# Reshaping a minibinder against a Lodderomyces cell wall protein

The surface covered by this 77-residue minibinder was a largely nonpolar stretch of strands and bordering loops. It belonged to the hyphally-regulated cell wall protein N-terminal domain-containing protein of Lodderomyces elongisporus, and the binder met it mainly through helices 1 and 3. All structures and binding effects described here were computed, not measured in a laboratory.

Target sequence: MLIKQLFYPVLFFLVQGLNAITISLDRVTRGTINLSIGDITINSGAYWSIIDNAVSAFVGDLTVQSDAGFYISSTNPLLGLQVTLLGVLNSISNDGIIAFNSLKTLIAPNYNLIGLSFHNTGEIYFAADGTNPPVFGLTAANWDNSGLIVFYQNHRSEALINLGTPLLSITNDGSVCLYSSVYQQLTKIDGSGWYV

Starting binder: NFSWSEEFVEKLIRILLEVKEKKNLEEAKEKLKELAKESGNPYIRAIVAGAYAKVLKDEGYDVSISVDKNGNVYVEV

The two are predicted to dock like this:
Amino acid sequence: MLIKQLFYPVLFFLVQGLNAITISLDRVTRGTINLSIGDITINSGAYWSIIDNAVSAFVGDLTVQSDAGFYISSTNPLLGLQVTLLGVLNSISNDGIIAFNSLKTLIAPNYNLIGLSFHNTGEIYFAADGTNPPVFGLTAANWDNSGLIVFYQNHRSEALINLGTPLLSITNDGSVCLYSSVYQQLTKIDGSGWYV
Amino acid sequence: NFSWSEEFVEKLIRILLEVKEKKNLEEAKEKLKELAKESGNPYIRAIVAGAYAKVLKDEGYDVSISVDKNGNVYVEV
Repeated sequence: MLIKQLFYPVLFFLVQGLNAITISLDRVTRGTINLSIGDITINSGAYWSIIDNAVSAFVGDLTVQSDAGFYISSTNPLLGLQVTLLGVLNSISNDGIIAFNSLKTLIAPNYNLIGLSFHNTGEIYFAADGTNPPVFGLTAANWDNSGLIVFYQNHRSEALINLGTPLLSITNDGSVCLYSSVYQQLTKIDGSGWYV
Repeated sequence: NFSWSEEFVEKLIRILLEVKEKKNLEEAKEKLKELAKESGNPYIRAIVAGAYAKVLKDEGYDVSISVDKNGNVYVEV
């Protein structure tokens, strides 16, 4: 409880600015990213890797081009990741690799990508292995996948997976893979035209 | 640790879809402000405030954002 109270004030002291972020050369970020407002583009041939940042909040559209990468990870066994991306007025679009990796931490992550549209032709990996069930969210009004999406959870408790509450449409010509060494219970998969 | 509720996310998406279609900035402000009040989580409220700031910035406004010591987020033009 004390950690939550101290953590919240720190979270909201660092607004990263209101400008678009374009990644054209490999970038590694360590430290605190509380709230970044602006569109994010990761150009082909580059990656953005965010390491050991407890809270990553992005408000803006995300574009990950082919042969590009967007990586968020924890290497600290006591550091749980809180990742939220809200695509405003446009989309979350991935033609490269998105990988959120909490395999080395005991603290369950919370990953939430929310958009008006979701479009994936590349690869998406959400991974956790901890003492509590993770939260994996990938929600859009228009949801379209022709690539690979992998949810990996290696814990005895159920994972909270929200693949889409598409208000308008869902199309899946690709693969959505759920991996676990133990039983998992999906808490929600929803949308017209969706099948599991 | 916290989760986005399904109902909250649906409301947020519906508001943003209306903003995309109608581009009524005053209505967007009021709807997003009321939605943010439904959450007791300052992290979620900051993200919703950020959504309003992004809407204003996309319409060409010069926007500033600030956070007070209690975690309240303010969007100013």

Each mutant was built on and compared with the reference, the best design up to that point. Substitutions were always in the binder, and the residues they are said to touch were the target's.

## Helix 3 and the binder's N-terminal region

The first mutant combined Arg14 to Ser, Ile47 to Met, Ala53 to Glu and Lys54 to Arg. Arg14 had touched target Leu167, Ile47 had covered Ala57, Thr84 and Leu86, Ala53 had grazed Leu18, and Lys54 had formed a salt bridge with Asp39. Predicted binding was greatly reduced, and the binder could not be placed reliably. Glu53 may have repelled target Asp39, but no single cause could be isolated.

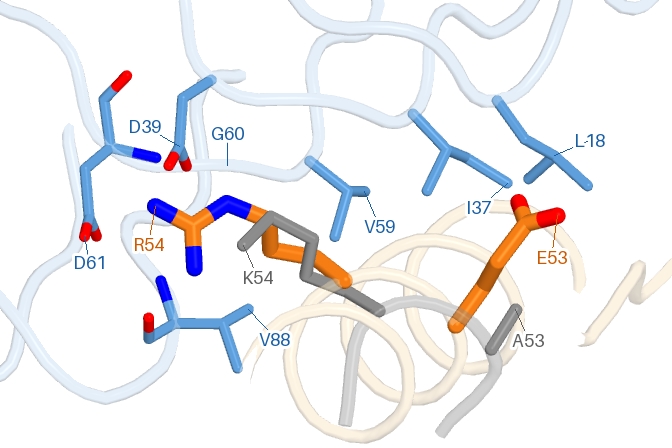
Lys54 to Arg and Ala53 to Glu, overlaid on the earlier pose near target Leu18, Ile37 and Asp39, with old side chains gray, new ones orange and target residues blue. In every panel, a dashed line is a polar contact in that particular model; the description keeps to bonds found in a majority of the models.

Next came Phe2 to Asp, Val9 to Ile, Asp58 to Glu and Lys69 to Arg. Phe2 had leaned on target Gln82, Val9 on Ile114 and Thr139, and Asp58 lightly on Leu89, while Lys69 had no regular partner. Predicted binding was essentially unchanged. Asp2 lost contact and Ile9 kept Ile114, suggesting that the Phe2 ring was dispensable.

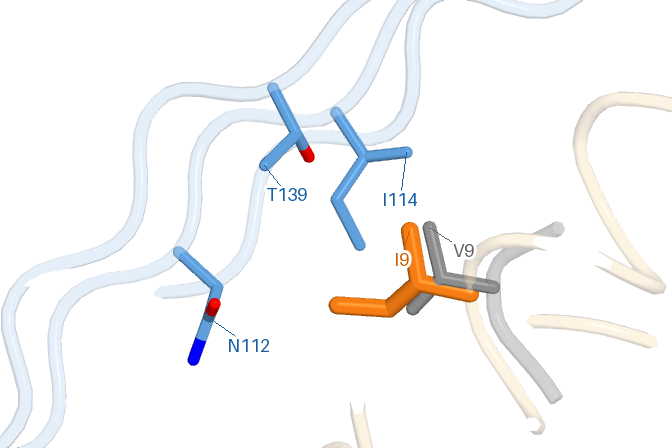
Val9 to Ile beside target Asn112, Ile114 and Thr139.

Ile47 to Val and Lys57 to Leu altered helix 3, where Ile47 sat over target Leu86 and Lys57 lay against Leu18, hydrogen-bonding to its backbone. Predicted affinity was higher, and this mutant became the reference. Val47 kept Leu86, Leu57 kept its nonpolar contact with Leu18, and binder Tyr43 gained hydrogen bonds to the backbone of target Ser56 and Thr84. The smaller valine may have let the tyrosine settle, although either substitution could have been responsible.

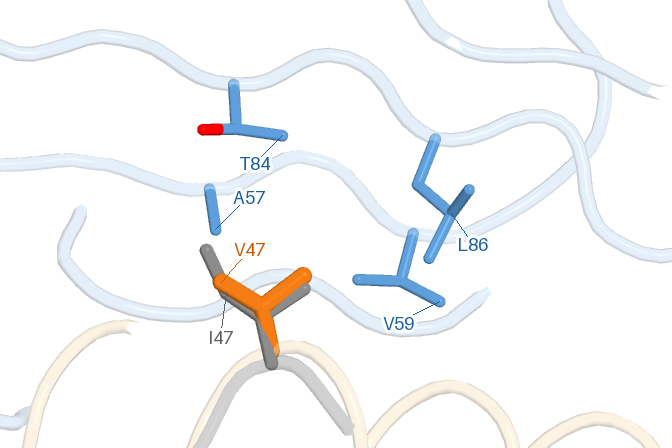
Ile47 to Val among target Ala57, Val59, Thr84 and Leu86.

Ile13 to Leu was paired with Tyr43 to Ile. Ile13 had nestled among target Ile114, Ala140, Ala141 and Leu167, while Tyr43 had spanned Phe13, Val55 and Gln82 and bonded to Ser56 and Thr84. The mutant came out level in the prediction. Ile43 lost the hydrogen bonds, but Leu13 reached target Gly115, Leu116 and Pro166, so a gain may have offset a loss.

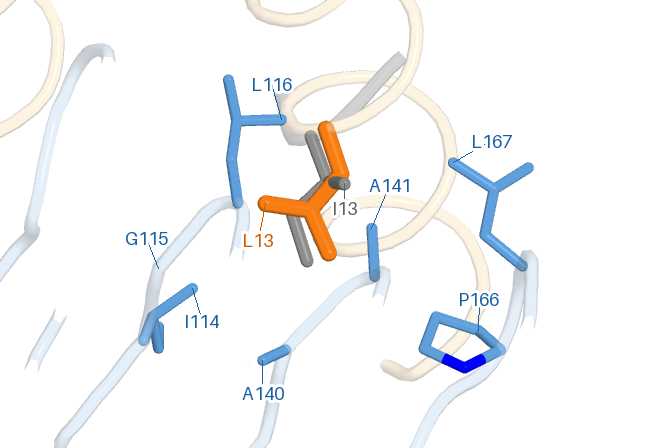
Ile13 to Leu near target Ile114, Leu116, Ala141 and Pro166.

## The binder's strands and the start of helix 1

Ser64 to Glu and Tyr74 to Asp added negative charge to the strands, where Ser64 had only brushed target Leu2 and Tyr74 had no lasting contact. Predicted affinity held steady. Neither acid engaged the target, which probably explained the tolerance.

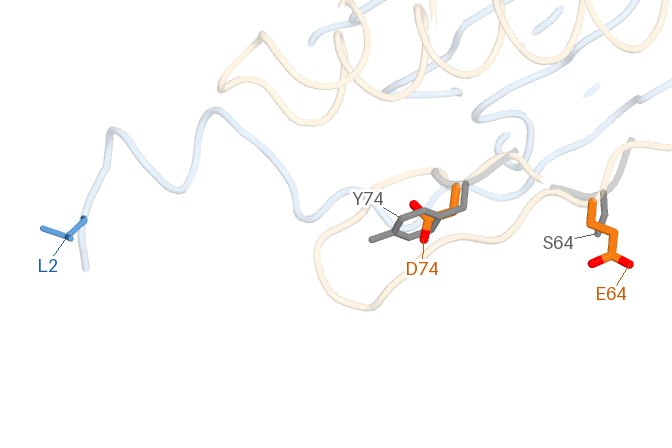
Ser64 to Glu and Tyr74 to Asp, with target Leu2.

Glu10 to Arg reversed a charge resting on target Leu167, and Ser66 to Thr changed a residue with no regular partner. Predicted binding stayed about the same. Neither new side chain held a contact, so the one made by Glu10 seemed to matter little.

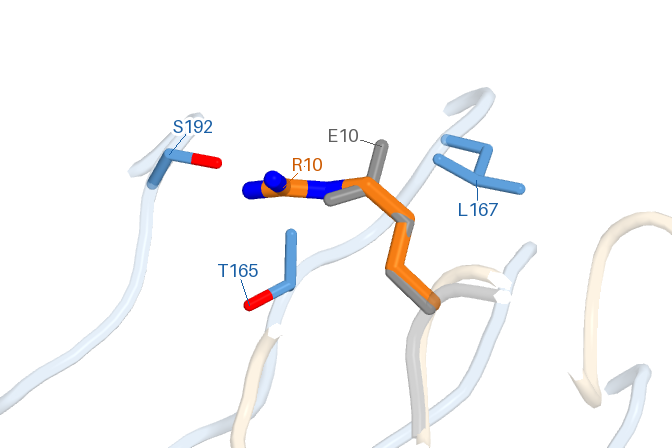
Glu10 to Arg near target Thr165, Leu167 and Ser192.

Glu6 to Asp shortened an acid lying near target Asp190, while Glu10 to Lys replaced the neighbor of Leu167. The prediction again showed little difference. Lys10 touched target Pro166, and Asp6 remained near Asp190, presumably leaving any repulsion in place.

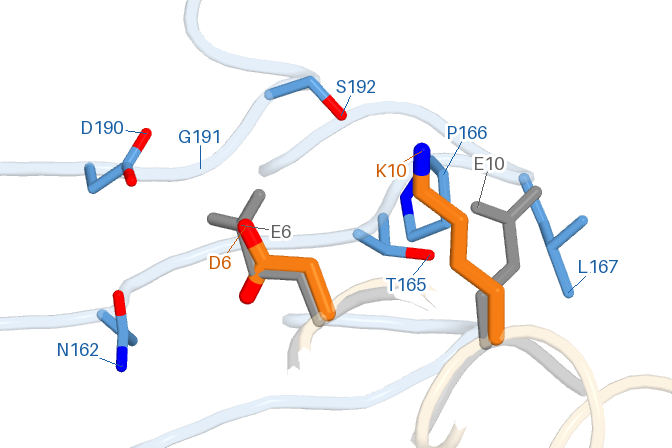
Glu6 to Asp and Glu10 to Lys near target Pro166, Leu167 and Asp190.

## The central strands and their flanks

Leu12 to Ser, Val19 to Thr, Tyr43 to Leu and Ser64 to His were made together. Leu12 had covered target Leu86, Val19 had met Leu89, Tyr43 had bonded to Ser56 and Thr84, and Ser64 had skimmed Leu2. The set was predicted to destabilize the complex severely, and no dependable binding mode emerged. Polar groups facing target leucines, together with the missing tyrosine hydroxyl, offered a plausible explanation.

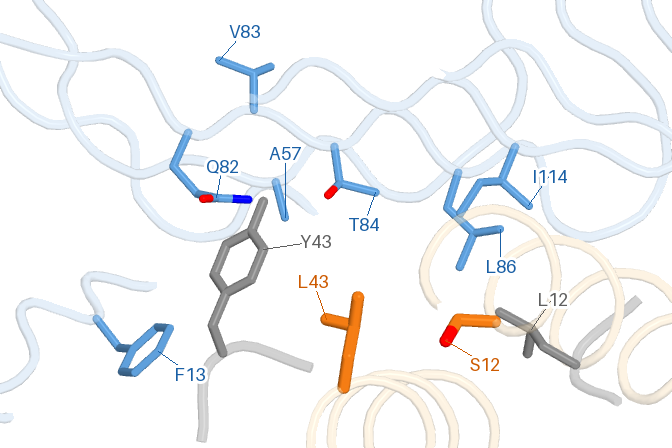
Tyr43 to Leu and Leu12 to Ser, overlaid on the earlier pose near target Phe13, Thr84 and Leu86.

Ser3 to Leu removed a hydrogen bond to target Asn110, and Arg14 to Leu replaced the side chain on Leu167. Predicted binding was about unchanged. Leu3 lay on target Gln82 and Asn110, binder Phe2 moved to Val135 and Asn162, and Leu14 kept Leu167. The binder's N-terminal loop appeared able to trade one contact for another.

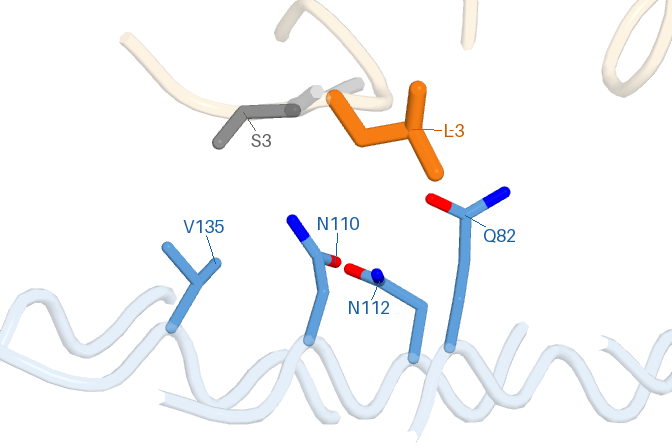
Ser3 to Leu beside target Gln82, Asn110 and Val135.

Tyr43 to Thr and Lys54 to Val shortened the residue bonded to target Ser56 and Thr84 and the one lying along Ile37, Gly38 and Val88 and paired with Asp39. This mutant came out behind in the prediction. The binder shifted, Thr43 retained only target Val55, and Val54 met Leu18, Val88 and Leu89. Those nonpolar contacts apparently could not repay the lost hydrogen bonds and salt bridge.

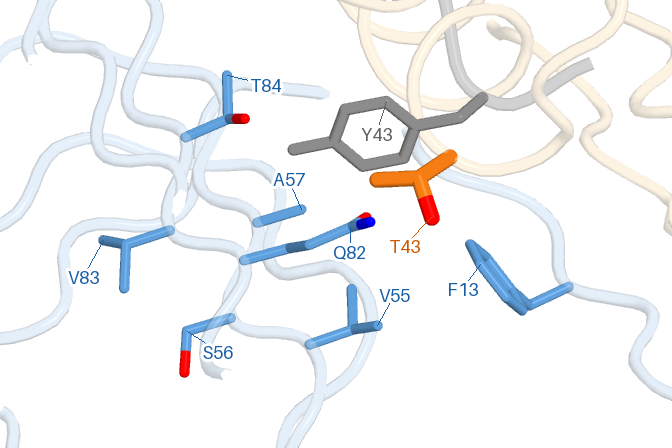
Tyr43 to Thr near target Phe13, Val55, Ser56 and Thr84.

## Around target Leu18 and Ile37

Another mutant carried Gly50 to Arg, Leu57 to Gln, Ile65 to Thr and Asp68 to Met. Gly50 had hovered by target Ile37 and Val59, Leu57 and Ile65 had both touched Leu18, and Asp68 had no stable partner. Predicted affinity was far lower. Arg50 pushed among target Leu18, Leu35 and Val59, and the binder moved. Despite new hydrogen bonds from Arg50 and Gln57, a bulky charge and more polar neighbors probably suited this oily patch poorly.

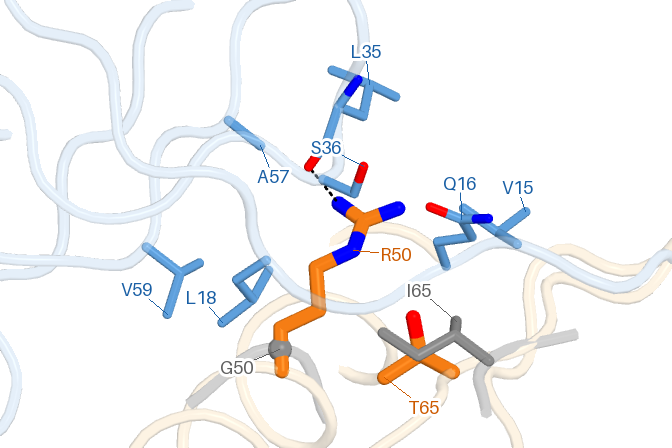
Gly50 to Arg and Ile65 to Thr near target Val15, Leu18, Leu35 and Val59.

Phe2 to Leu, Lys20 to Glu, Asp58 to Asn and Val67 to Leu followed. Phe2 had touched target Gln82, Lys20 had bonded to the Leu89 backbone, Asp58 had leaned on Leu89, and Val67 on Phe13. Predicted affinity hardly moved. Asn58 and Leu67 kept their partners, while Glu20 held only target Leu116, implying that the lysine's hydrogen bond was expendable.

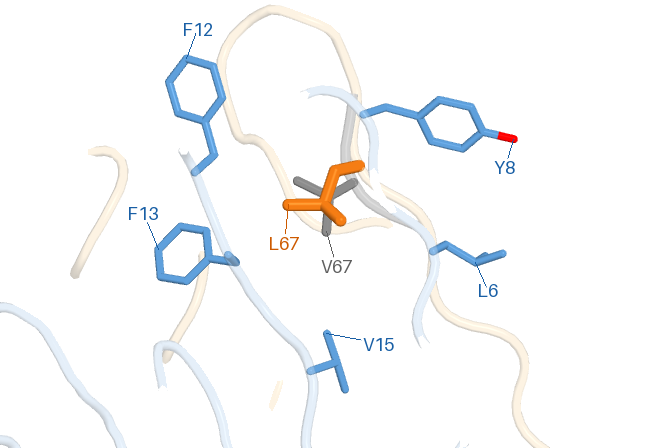
Val67 to Leu near target Tyr8, Phe13 and Val15.

Lys20 to Glu was then combined with Tyr43 to His, Ala51 to Val and Ile65 to Met. Lys20 had bonded to target Leu89 and Tyr43 to Ser56 and Thr84, while Ala51 had grazed Val59, Leu86 and Val88, and Ile65 had touched Leu18. The combination was predicted to impair binding greatly. His43 kept only target Phe13, Val51 pressed harder on its neighbors, and Met65 moved to Leu35 and Ile37. Since Glu20 had been tolerated before, lost tyrosine bonds or crowding seemed likelier causes.

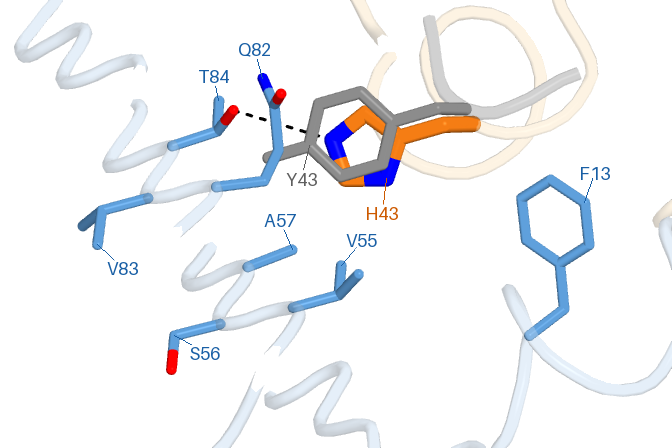
Tyr43 to His near target Phe13, Ser56 and Thr84.

## The two contact helices and the binder's loops

Glu10 to Arg, Ile13 to Leu, Gly50 to Ala and Ser66 to Thr were introduced together. Glu10 had touched target Leu167, Ile13 had sat by Ile114, Ala140 and Ala141, Gly50 had scarcely reached Ile37 and Val59, and Ser66 had been unengaged. Predicted binding was improved, making this the new reference. Ala50 fitted against target Leu35, Ile37 and Val59, Leu13 reached Pro166, and Arg10 bonded to that proline's backbone. Arg10 and Thr66 had been neutral as a pair, which pointed toward Ala50, Leu13 or both. Alanine probably filled a small gap, and it also favors helices more than glycine does.

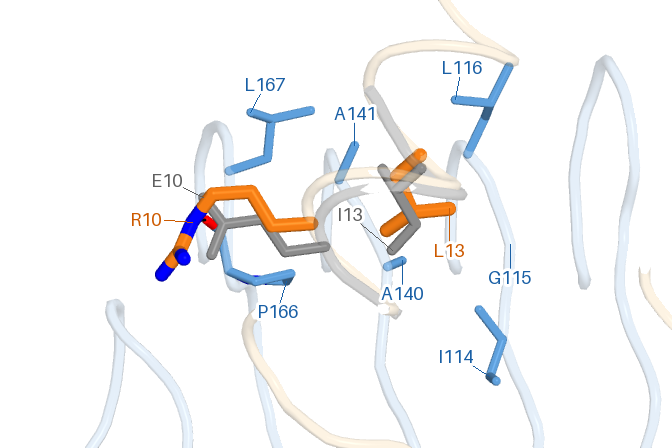
Ile13 to Leu and Glu10 to Arg near target Ile114, Ala141 and Pro166.

Leu17 to Lys, Val47 to Tyr, Lys54 to Asn and Leu57 to His replaced the partners of target Leu116, Leu86, Asp39 and Leu18, respectively. The mutant fell far behind in the prediction, with no trustworthy arrangement of the complex. Tyr47 was probably too large, though the lost salt bridge and polar replacements for leucine could also have contributed.

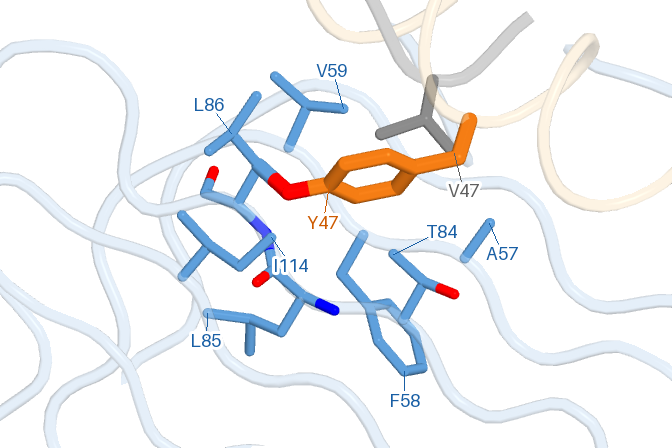
Val47 to Tyr among target Ala57, Val59, Thr84 and Leu86.

Asn1 to Ser changed the residue on target Val135, while Tyr43 to Ile again removed the ring bonded to Ser56 and Thr84. Predicted binding was reduced. Ser1 lost contact and Ile43 retained only target Val55. With Leu13 already in the reference, there may have been no fresh gain to mask the tyrosine's loss, although Ser1 could have shared the cost.

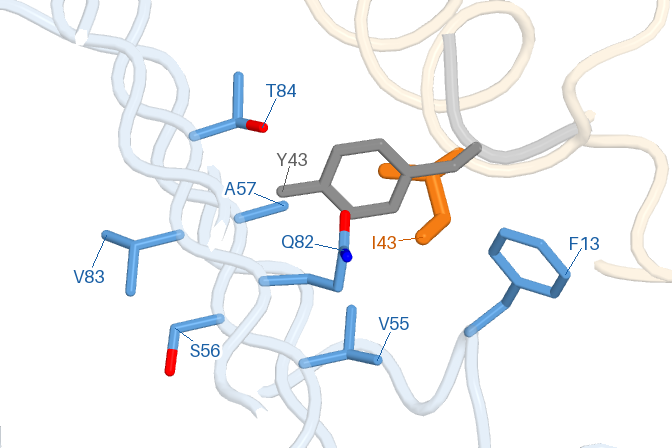
Asn1 to Ser's companion substitution, Tyr43 to Ile, near target Val55, Ser56 and Thr84.

Glu6 to Pro was paired with Val55 to Ile. Glu6, though near target Asp190, had by now touched Gly191 and bonded to the Ser192 backbone, while Val55 had skimmed Val88. Predicted affinity was lower. Ile55 engaged target Val88 and Leu89, but Pro6 merely brushed Asn162, and binder Arg10 and Ile65 lost hydrogen bonds. Those losses may have outweighed any relief from charge repulsion.

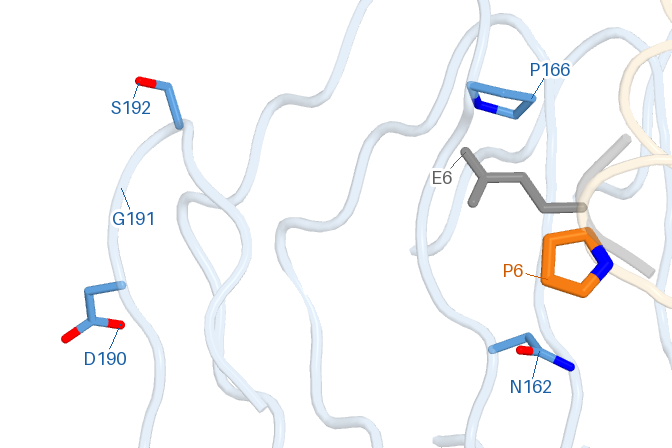
Glu6 to Pro near target Asn162, Asp190 and Ser192.

Phe2 to Met, Leu12 to Asn, Lys69 to Arg and Gly71 to Phe altered residues touching target Gln82, Leu86, Tyr8 and, faintly, Leu11 and Phe13. They were predicted to destabilize the complex greatly, leaving the binder's position uncertain. Arg69 and other replacements for Phe2 had been tolerated, so suspicion fell on polar Asn12 and bulky Phe71.

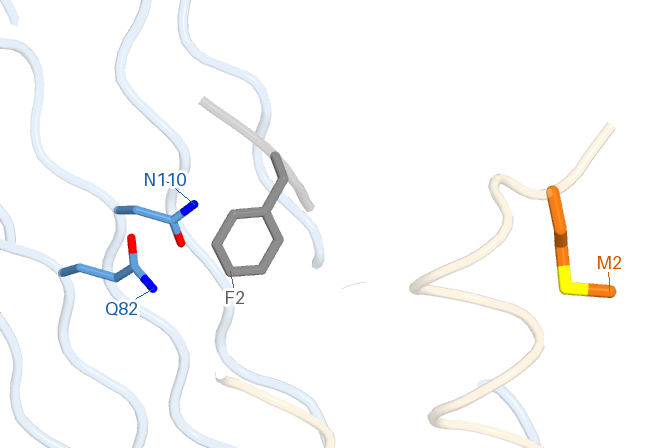
Phe2 to Met, overlaid on the earlier pose beside target Gln82 and Asn110.

## What the target wants from a binder

The best design carried Glu10 to Arg, Ile13 to Leu, Ile47 to Val, Gly50 to Ala, Lys57 to Leu and Ser66 to Thr. It came out ahead of the start in the prediction, with a confidently modelled interface.

Its sequence: NFSWSEEFVRKLLRILLEVKEKKNLEEAKEKLKELAKESGNPYIRAVVAAAYAKVLLDEGYDVSITVDKNGNVYVEV

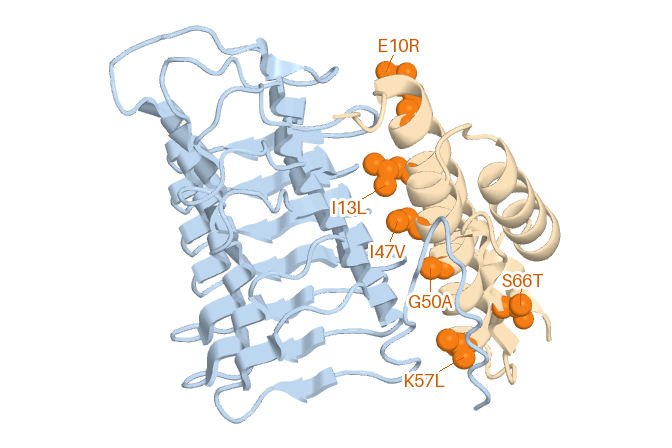
The complete complex, with the target pale blue, the binder pale orange and side chains that differ from the start as orange spheres.

The predictions favored nonpolar side chains sized to their sites, although substitutions came in groups and individual roles remain inferences. On helix 1, that meant binder Leu12 over target Leu86 and Leu13 by Ile114 and Pro166. On helix 3, it meant compact Val47 over target Leu86, small Ala50 against Leu35, Ile37 and Val59, and Leu57 on Leu18, which binder Ile65 also covered. Two polar anchors seemed worth keeping: Tyr43, bonded to target Ser56 and Thr84, and Lys54, paired with target Asp39.

Binder positions 2, 3, 10, 20, 58 and 74 appeared forgiving. The predictions argued against polar residues at binder position 12, large ones at 47 or 50, proline at 6, and giving up either anchor.